Designing a minibinder against methylaspartate mutase

A site that mixes greasy and charged groups poses a chemical problem: a binder must cover nonpolar surface while compensating any polar group that it cuts off from water. Our target, methylaspartate mutase from an unclassified Streptomyces, presents this mixture along a helix and its neighboring loops.

Target sequence: MNGRAFAGRRLHVVVSGLSSDAHLWNLVHLQLFLEDLGHEVANLGNTTPDATIVEACRTGRPDLLVISTVNGHGRTDGLRLIRTLRAVPSLAALPAVIGGKLGIDGRDHADARLLAAGYDAVFDDAAEGGPESGLVRFEAFLGRQAAGHSRGRPTAGAGAA

Starting binder, 80 residues: PPNLTPEELQALREYYADLGEKATEFFRANAGTEEGRARSRRFVRIIKEEVNRILREVGDDKEARQINFDFLDFLDRLLQ

This is the structural model for those sequences.
């Protein structure tokens, strides 16, 4: 994978935790990861209310929203957030992803529900291959976003295997 | 803006204690390489931005401000 084709565009990324999650470490690690790839990050921090996340996206007009949560409530809180986000017409097409420790039980139901609710990709730490495989898939997703001028629609999307 | 209650002040201390523990673990894990030490300096810059945001939110609350200043000092010592 040649990073040169994807590193030509700098994304503006909003990174946020969810309202019930006081963890900050995961968000800082994610910010460092994105910055190492050349992107700009607006980190909204931990315990961020849904309305604050939505307003930051409305006013900042980022290229991507990344939610990270590790407190085990990510499925519930993540579903609530994306529903609120997609109800705002100007944000209906904003690429949005969620990752971290998204549930206590197996990943199968959490991933499908989150995608159906409107996330464009899900990066659960419990997925096959563990957190490292998730980062590889996230980096590939970022590369597609950074292409900037891609006119092709994603076929069968991420998760078709 | 209202001053933090004693309970809220204690929660802030615990928040910074936990974050400090995680920062210490991060620094130890990254101390062996120049790239790791550079990542640790970037970590501190990101955390300081959050601490400065909190400082603005607590306004003139002197005790809350002192908790934040103590944590900034802790981060500076970690970088030494």

All structures and outcomes here are computed predictions, with no assay behind them. The binder meets the target with two helices. Substituted residues always belong to the binder, and the partners they touch belong to the target. Each design is built on the current lead and compared with it.

We begin with threonine in place of Ile46, a second-helix residue resting against the target's Val28, Gln31 and Leu32. The predicted effect on binding is unfavorable, and the starting design remains the lead. The variant cannot be placed reliably on the target, so its contacts are unknown. A smaller, more polar side chain probably suits this largely nonpolar patch less well.

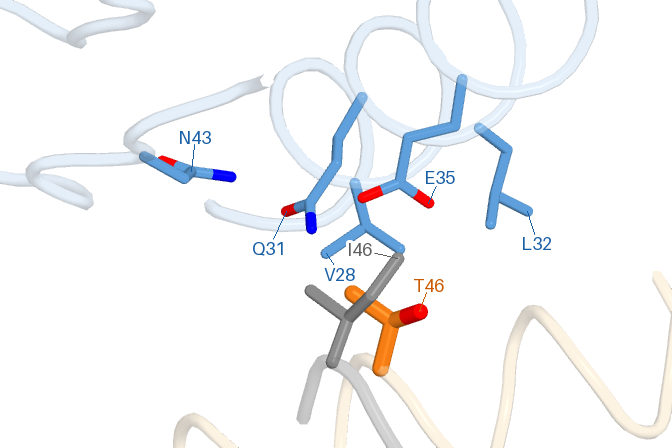
Threonine in place of Ile46 near target Val28, Gln31 and Leu32, with the old side chain gray, the new one orange and target residues blue. Only one of the repeated predictions is pictured each time, with dashes for its possible hydrogen bonds; the text follows the consensus of the predictions, so the two can differ.

Next come leucine in place of Tyr15 and glutamate in place of Leu19, both on the first helix. Tyr15 only grazes Ala22, Leu24 and Asn46, while Leu19 lies against Leu24. With these substitutions, predicted binding improves greatly, and this becomes the current lead. Leu15 settles against Ala22 and His23. Glu19 touches His23, Leu24 and Trp25 and hydrogen-bonds to the backbone of the latter two. A closer fit at 15 or the new hydrogen bonds could explain the gain, but their shares cannot be separated.

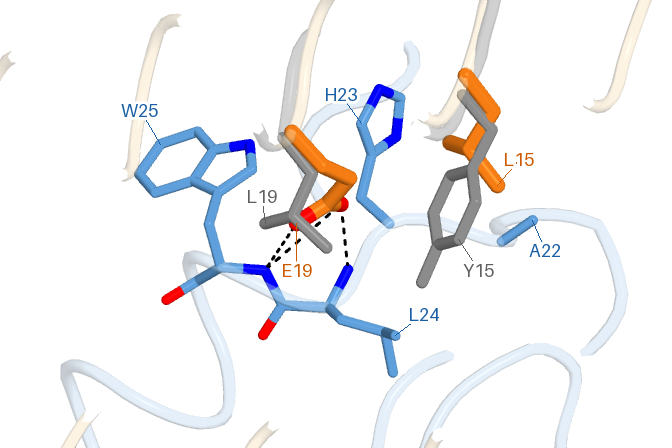
Leucine in place of Tyr15 and glutamate in place of Leu19 beside target Ala22 through Trp25, with the old binder overlaid on the new pose.

Now take arginine in place of Lys22 and leucine in place of Arg42. Lys22 leans on Trp25, while Arg42 touches Leu32 and forms salt bridges with Glu35 and Asp36. The pair leaves the binder's modelled hold far looser and is dropped. Arg22 still meets Trp25, and Leu42 still meets Leu32, but both salt bridges vanish. Lost charge pairing is the likely cost, though position 22 may contribute.

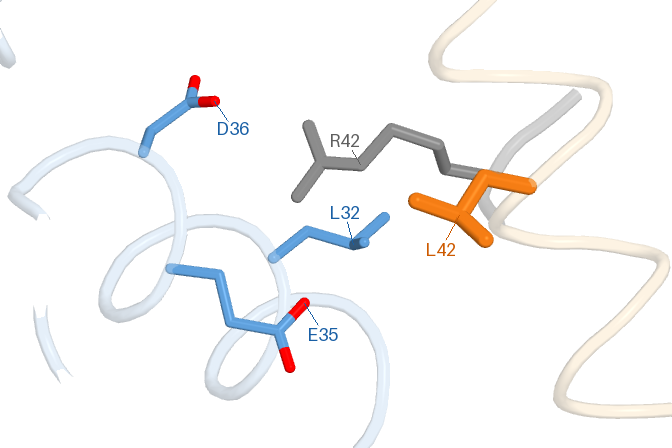
Leucine in place of Arg42, with target Leu32, Glu35 and Asp36.

Consider leucine in place of Glu19, which bonds to the target backbone, together with leucine in place of Ile46, which touches Val28, Gln31 and Leu32. Predicted binding is about the same, so the lead stands. Leu46 keeps all three partners. Leu19 covers Leu24 and Trp25 without hydrogen bonds, and the binder's Leu15 leaves Ala22 and His23. Nonpolar contact may compensate for the missing bonds.

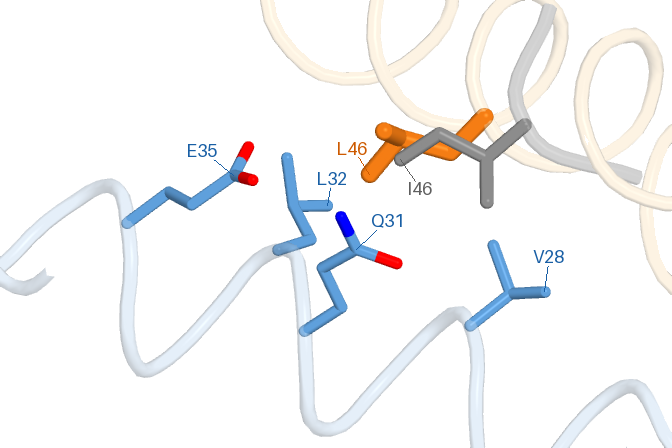
Leucine in place of Ile46, with target Val28, Gln31 and Leu32.

Suppose we put leucine in place of Lys22, the neighbor of Trp25, and aspartate in place of Arg53, which skims Leu44, Gly45 and Asn46. Binding is expected to be severely compromised, and neither is kept. Leu22 stays on Trp25, Asp53 finds no lasting partner, and the binder's Phe26 loses His29. These modest contact changes hardly explain so large a loss. Both substitutions make the binder more negative, which may be costly near an acidic site.

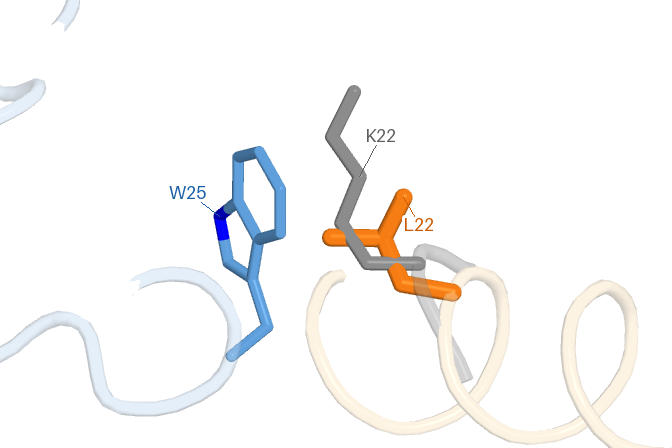
Leucine in place of Lys22, with target Trp25.

Another design has lysine in place of Arg39, which pairs with Asp36, and leucine in place of Phe43, which touches Trp25, Val28 and Leu32. Together they make computed binding weaker, and the lead is unchanged. Both new residues keep those partners, and Lys39 adds Leu32. Elsewhere, the binder's Leu15 shifts from Ala22 and His23 to Leu24, its Glu19 loses His23, and its Glu50 gains a hydrogen bond to Asn43. The contacts point to no clear cause.

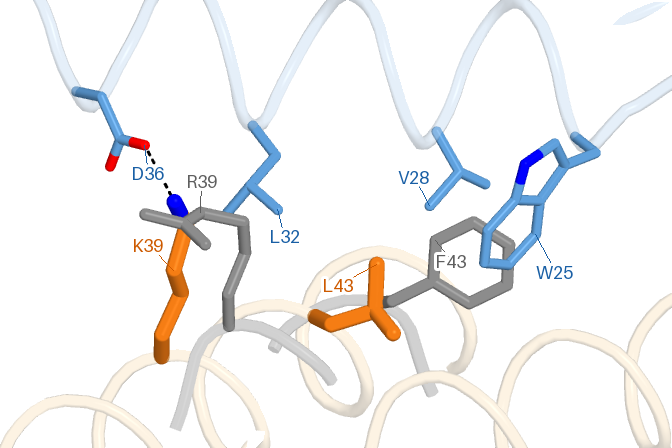
Lysine in place of Arg39 and leucine in place of Phe43, with target Trp25, Val28, Leu32 and Asp36.

We next evaluate alanine in place of Glu19, which spans His23 through Trp25, and tyrosine in place of Phe26, which sits against His29 and Leu32. The prediction is strongly unfavorable, and the pair is set aside. No trustworthy bound arrangement emerges. Alanine may be too short to cover the surface, or the tyrosine hydroxyl may be awkward to bury.

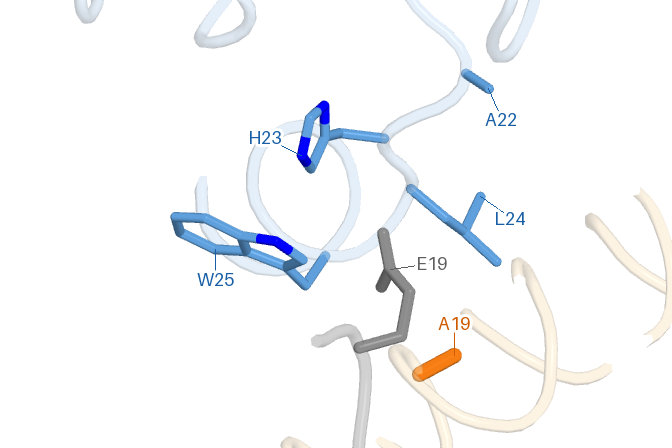
Alanine in place of Glu19, with target His23, Leu24 and Trp25.

Now histidine goes in place of Leu15, which contacts Ala22 and His23, and serine in place of Asp18, which only brushes His23 and Trp25. With these, modelled binding weakens, so the lead stays. His15 retains only Ala22, and Ser18 makes no persistent contact. Thinner coverage around the target's His23 might contribute, although either substitution could be responsible.

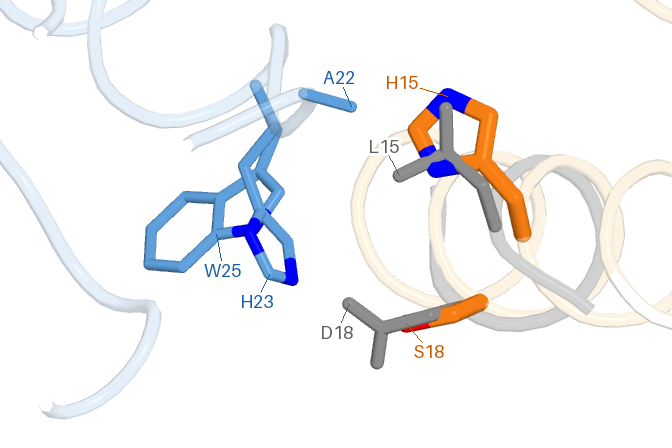
Histidine in place of Leu15 and serine in place of Asp18, with target Ala22, His23 and Trp25.

Take tyrosine in place of Arg42, the residue that touches Leu32 and pairs with Glu35 and Asp36. This alone leaves the predicted hold far looser, and it is not carried forward. Tyr42 lies against Leu32 and Glu35 and hydrogen-bonds to Glu35. A neutral hydrogen bond apparently cannot replace a positive charge beside two carboxylates.

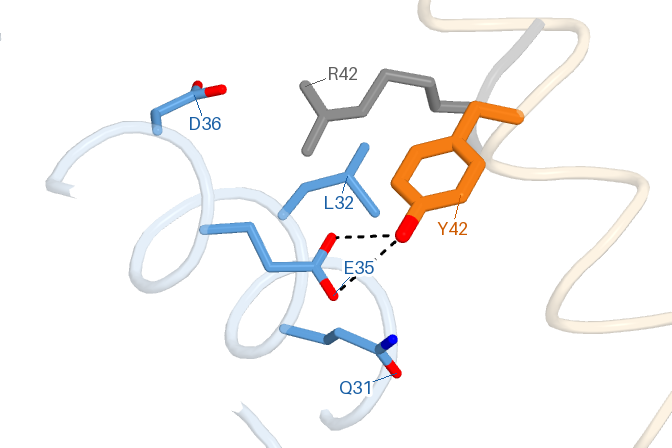
Tyrosine in place of Arg42, with target Leu32, Glu35 and Asp36.

Consider glutamine in place of Glu50, a second-helix residue touching Leu24. It improves computed binding and gives us a new lead. Gln50 keeps Leu24 and hydrogen-bonds to the backbone of Asn43, while the binder's Arg45 gains a salt bridge to Glu35. An amide can donate a hydrogen bond and is easier to shield from water than a carboxylate, which plausibly helps beside a leucine.

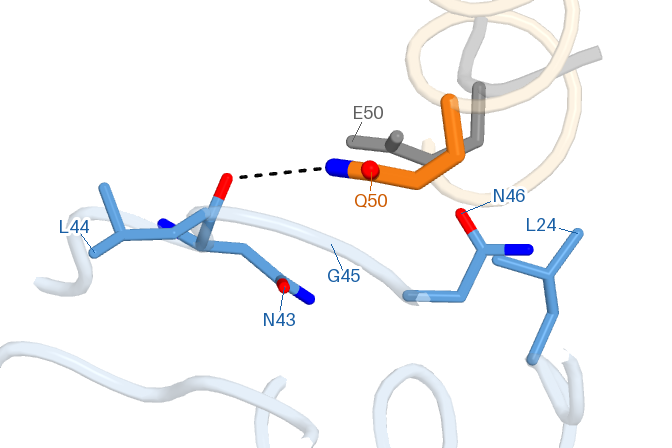
Glutamine in place of Glu50, with target Leu24 and Asn43 through Asn46.

Suppose isoleucine goes in place of Arg53, which just reaches Leu44 and Gly45. Binding is expected to be essentially untouched, and the lead keeps arginine. Ile53 has no stable partner. The binder's Phe43 gains Trp25, but its Arg45 salt bridge and Gln50 hydrogen bond disappear. These changes may offset each other, or those two polar links may count for little.

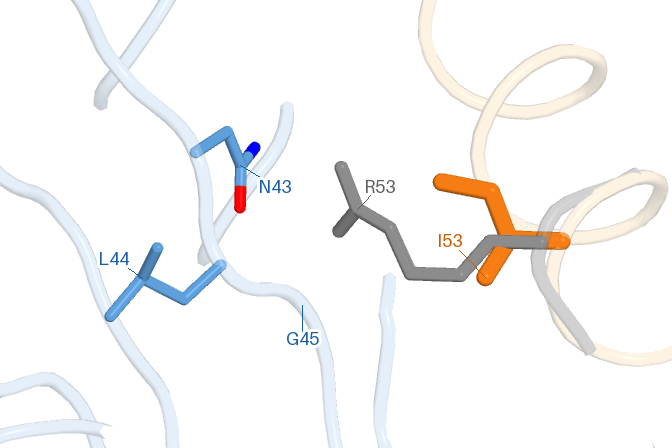
Isoleucine in place of Arg53, with target Asn43, Leu44 and Gly45.

Next are serine in place of Phe26, which covers His29 and Leu32, and glutamate in place of Arg45, the partner of Glu35. They make predicted binding weaker and are discarded. Ser26 scarcely reaches His29, and Glu45 has no steady partner. The binder's Glu19 also loses His23, and its Arg42 loses the bridge to Asp36. Reduced nonpolar cover and repulsion between acids are both reasonable explanations.

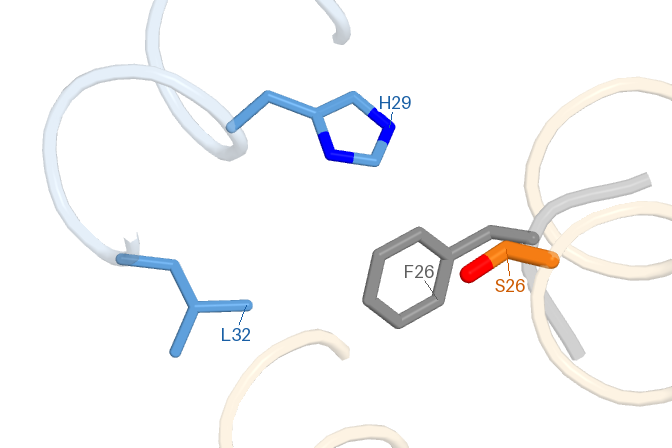
Serine in place of Phe26, with target His29 and Leu32.

We now evaluate lysine in place of Leu15, which rests on Ala22 and His23, and isoleucine in place of Val51, which grazes Leu24. The computed call is neutral, and the lead stands. Lys15 keeps only Ala22, Ile51 remains marginal, and the binder's Arg45 loses its salt bridge. Contact between position 15 and the target's His23 therefore seems dispensable.

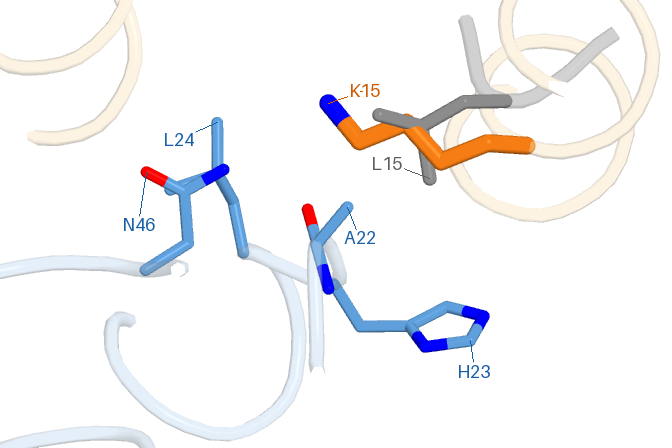
Lysine in place of Leu15, with target Ala22, His23 and Leu24.

Another design combines leucine in place of Glu19, which bonds to the backbone of Leu24 and Trp25, with leucine in place of Phe43, here touching Val28 and Leu32. With both, predicted binding improves, and this becomes the current lead. Leu19 covers Leu24 and Trp25, while Leu43 reaches Trp25, Val28 and Leu32. The binder's Phe26 gains Trp25, its Leu15 moves from Ala22 and His23 to Leu24, and its Ile47 leaves Leu24. Fuller nonpolar enclosure of the tryptophan may outweigh the lost hydrogen bonds. Each substitution appeared earlier in a pair that brought no gain, so context seems to matter.

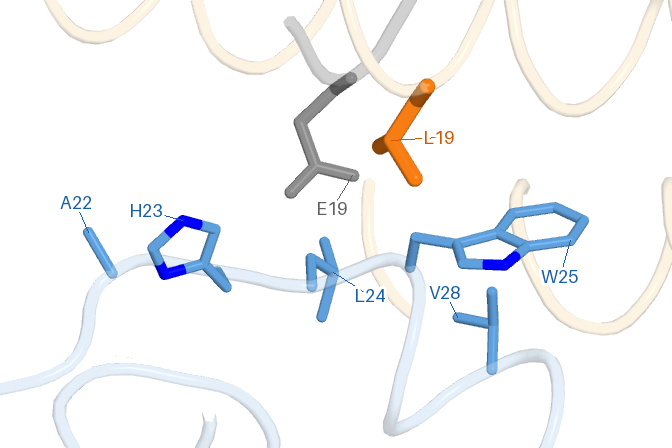
Leucine in place of Glu19, with target His23, Leu24, Trp25 and Val28.

Now take valine in place of Lys22, which lies along Trp25, and tyrosine in place of Arg42, here paired with Asp36. They leave the modelled hold looser and are not kept. Val22 still touches Trp25, and Tyr42 meets Leu32 and hydrogen-bonds to Glu35. The binder's Arg39 gains Leu32, but its Phe26 loses Trp25 and its Leu43 loses Leu32. The missing charge at 42 is again a likely contributor.

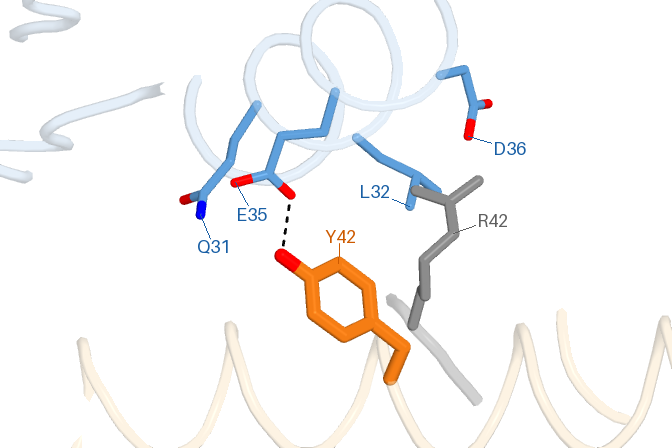
Tyrosine in place of Arg42, with target Gln31, Leu32, Glu35 and Asp36.

The best design overall carries leucine in place of Tyr15, leucine in place of Phe43 and glutamine in place of Glu50, with position 19 back at its original leucine. It is predicted to bind far better than the start, and its modelled interface is confident.

Final sequence: PPNLTPEELQALRELYADLGEKATEFFRANAGTEEGRARSRRLVRIIKEQVNRILREVGDDKEARQINFDFLDFLDRLLQ

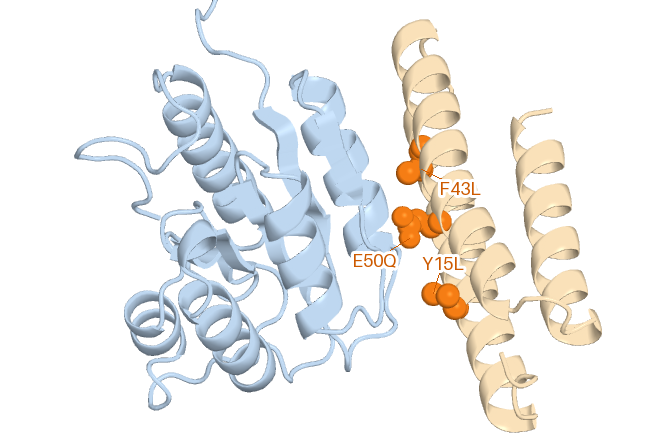
The whole final complex, with the target pale blue, the binder pale orange and side chains that differ from the start as orange spheres.

What does this target want? The predictions favor a nonpolar face over its Leu24, Trp25, Val28 and Leu32, supplied by the binder's Leu15, Leu19, Phe26, Leu43, Ile46 and Ile47, with Lys22 alongside the tryptophan. In the combinations tried, position 19 also accepts glutamate, 15 accepts lysine and 46 accepts leucine. Opposite the target's Glu35 and Asp36, the predictions favor arginines at 39, 42 and 45, with the clearest evidence at 42. Near the target's Asn43, they prefer a neutral amide to an acid at 50.

The clearest things to avoid are threonine at 46 and loss of the positive charge at 42. Paired substitutions also caution, less decisively, against very small residues at 19 or 26, tyrosine at 26, replacing Lys22, and acids at 45 or 53.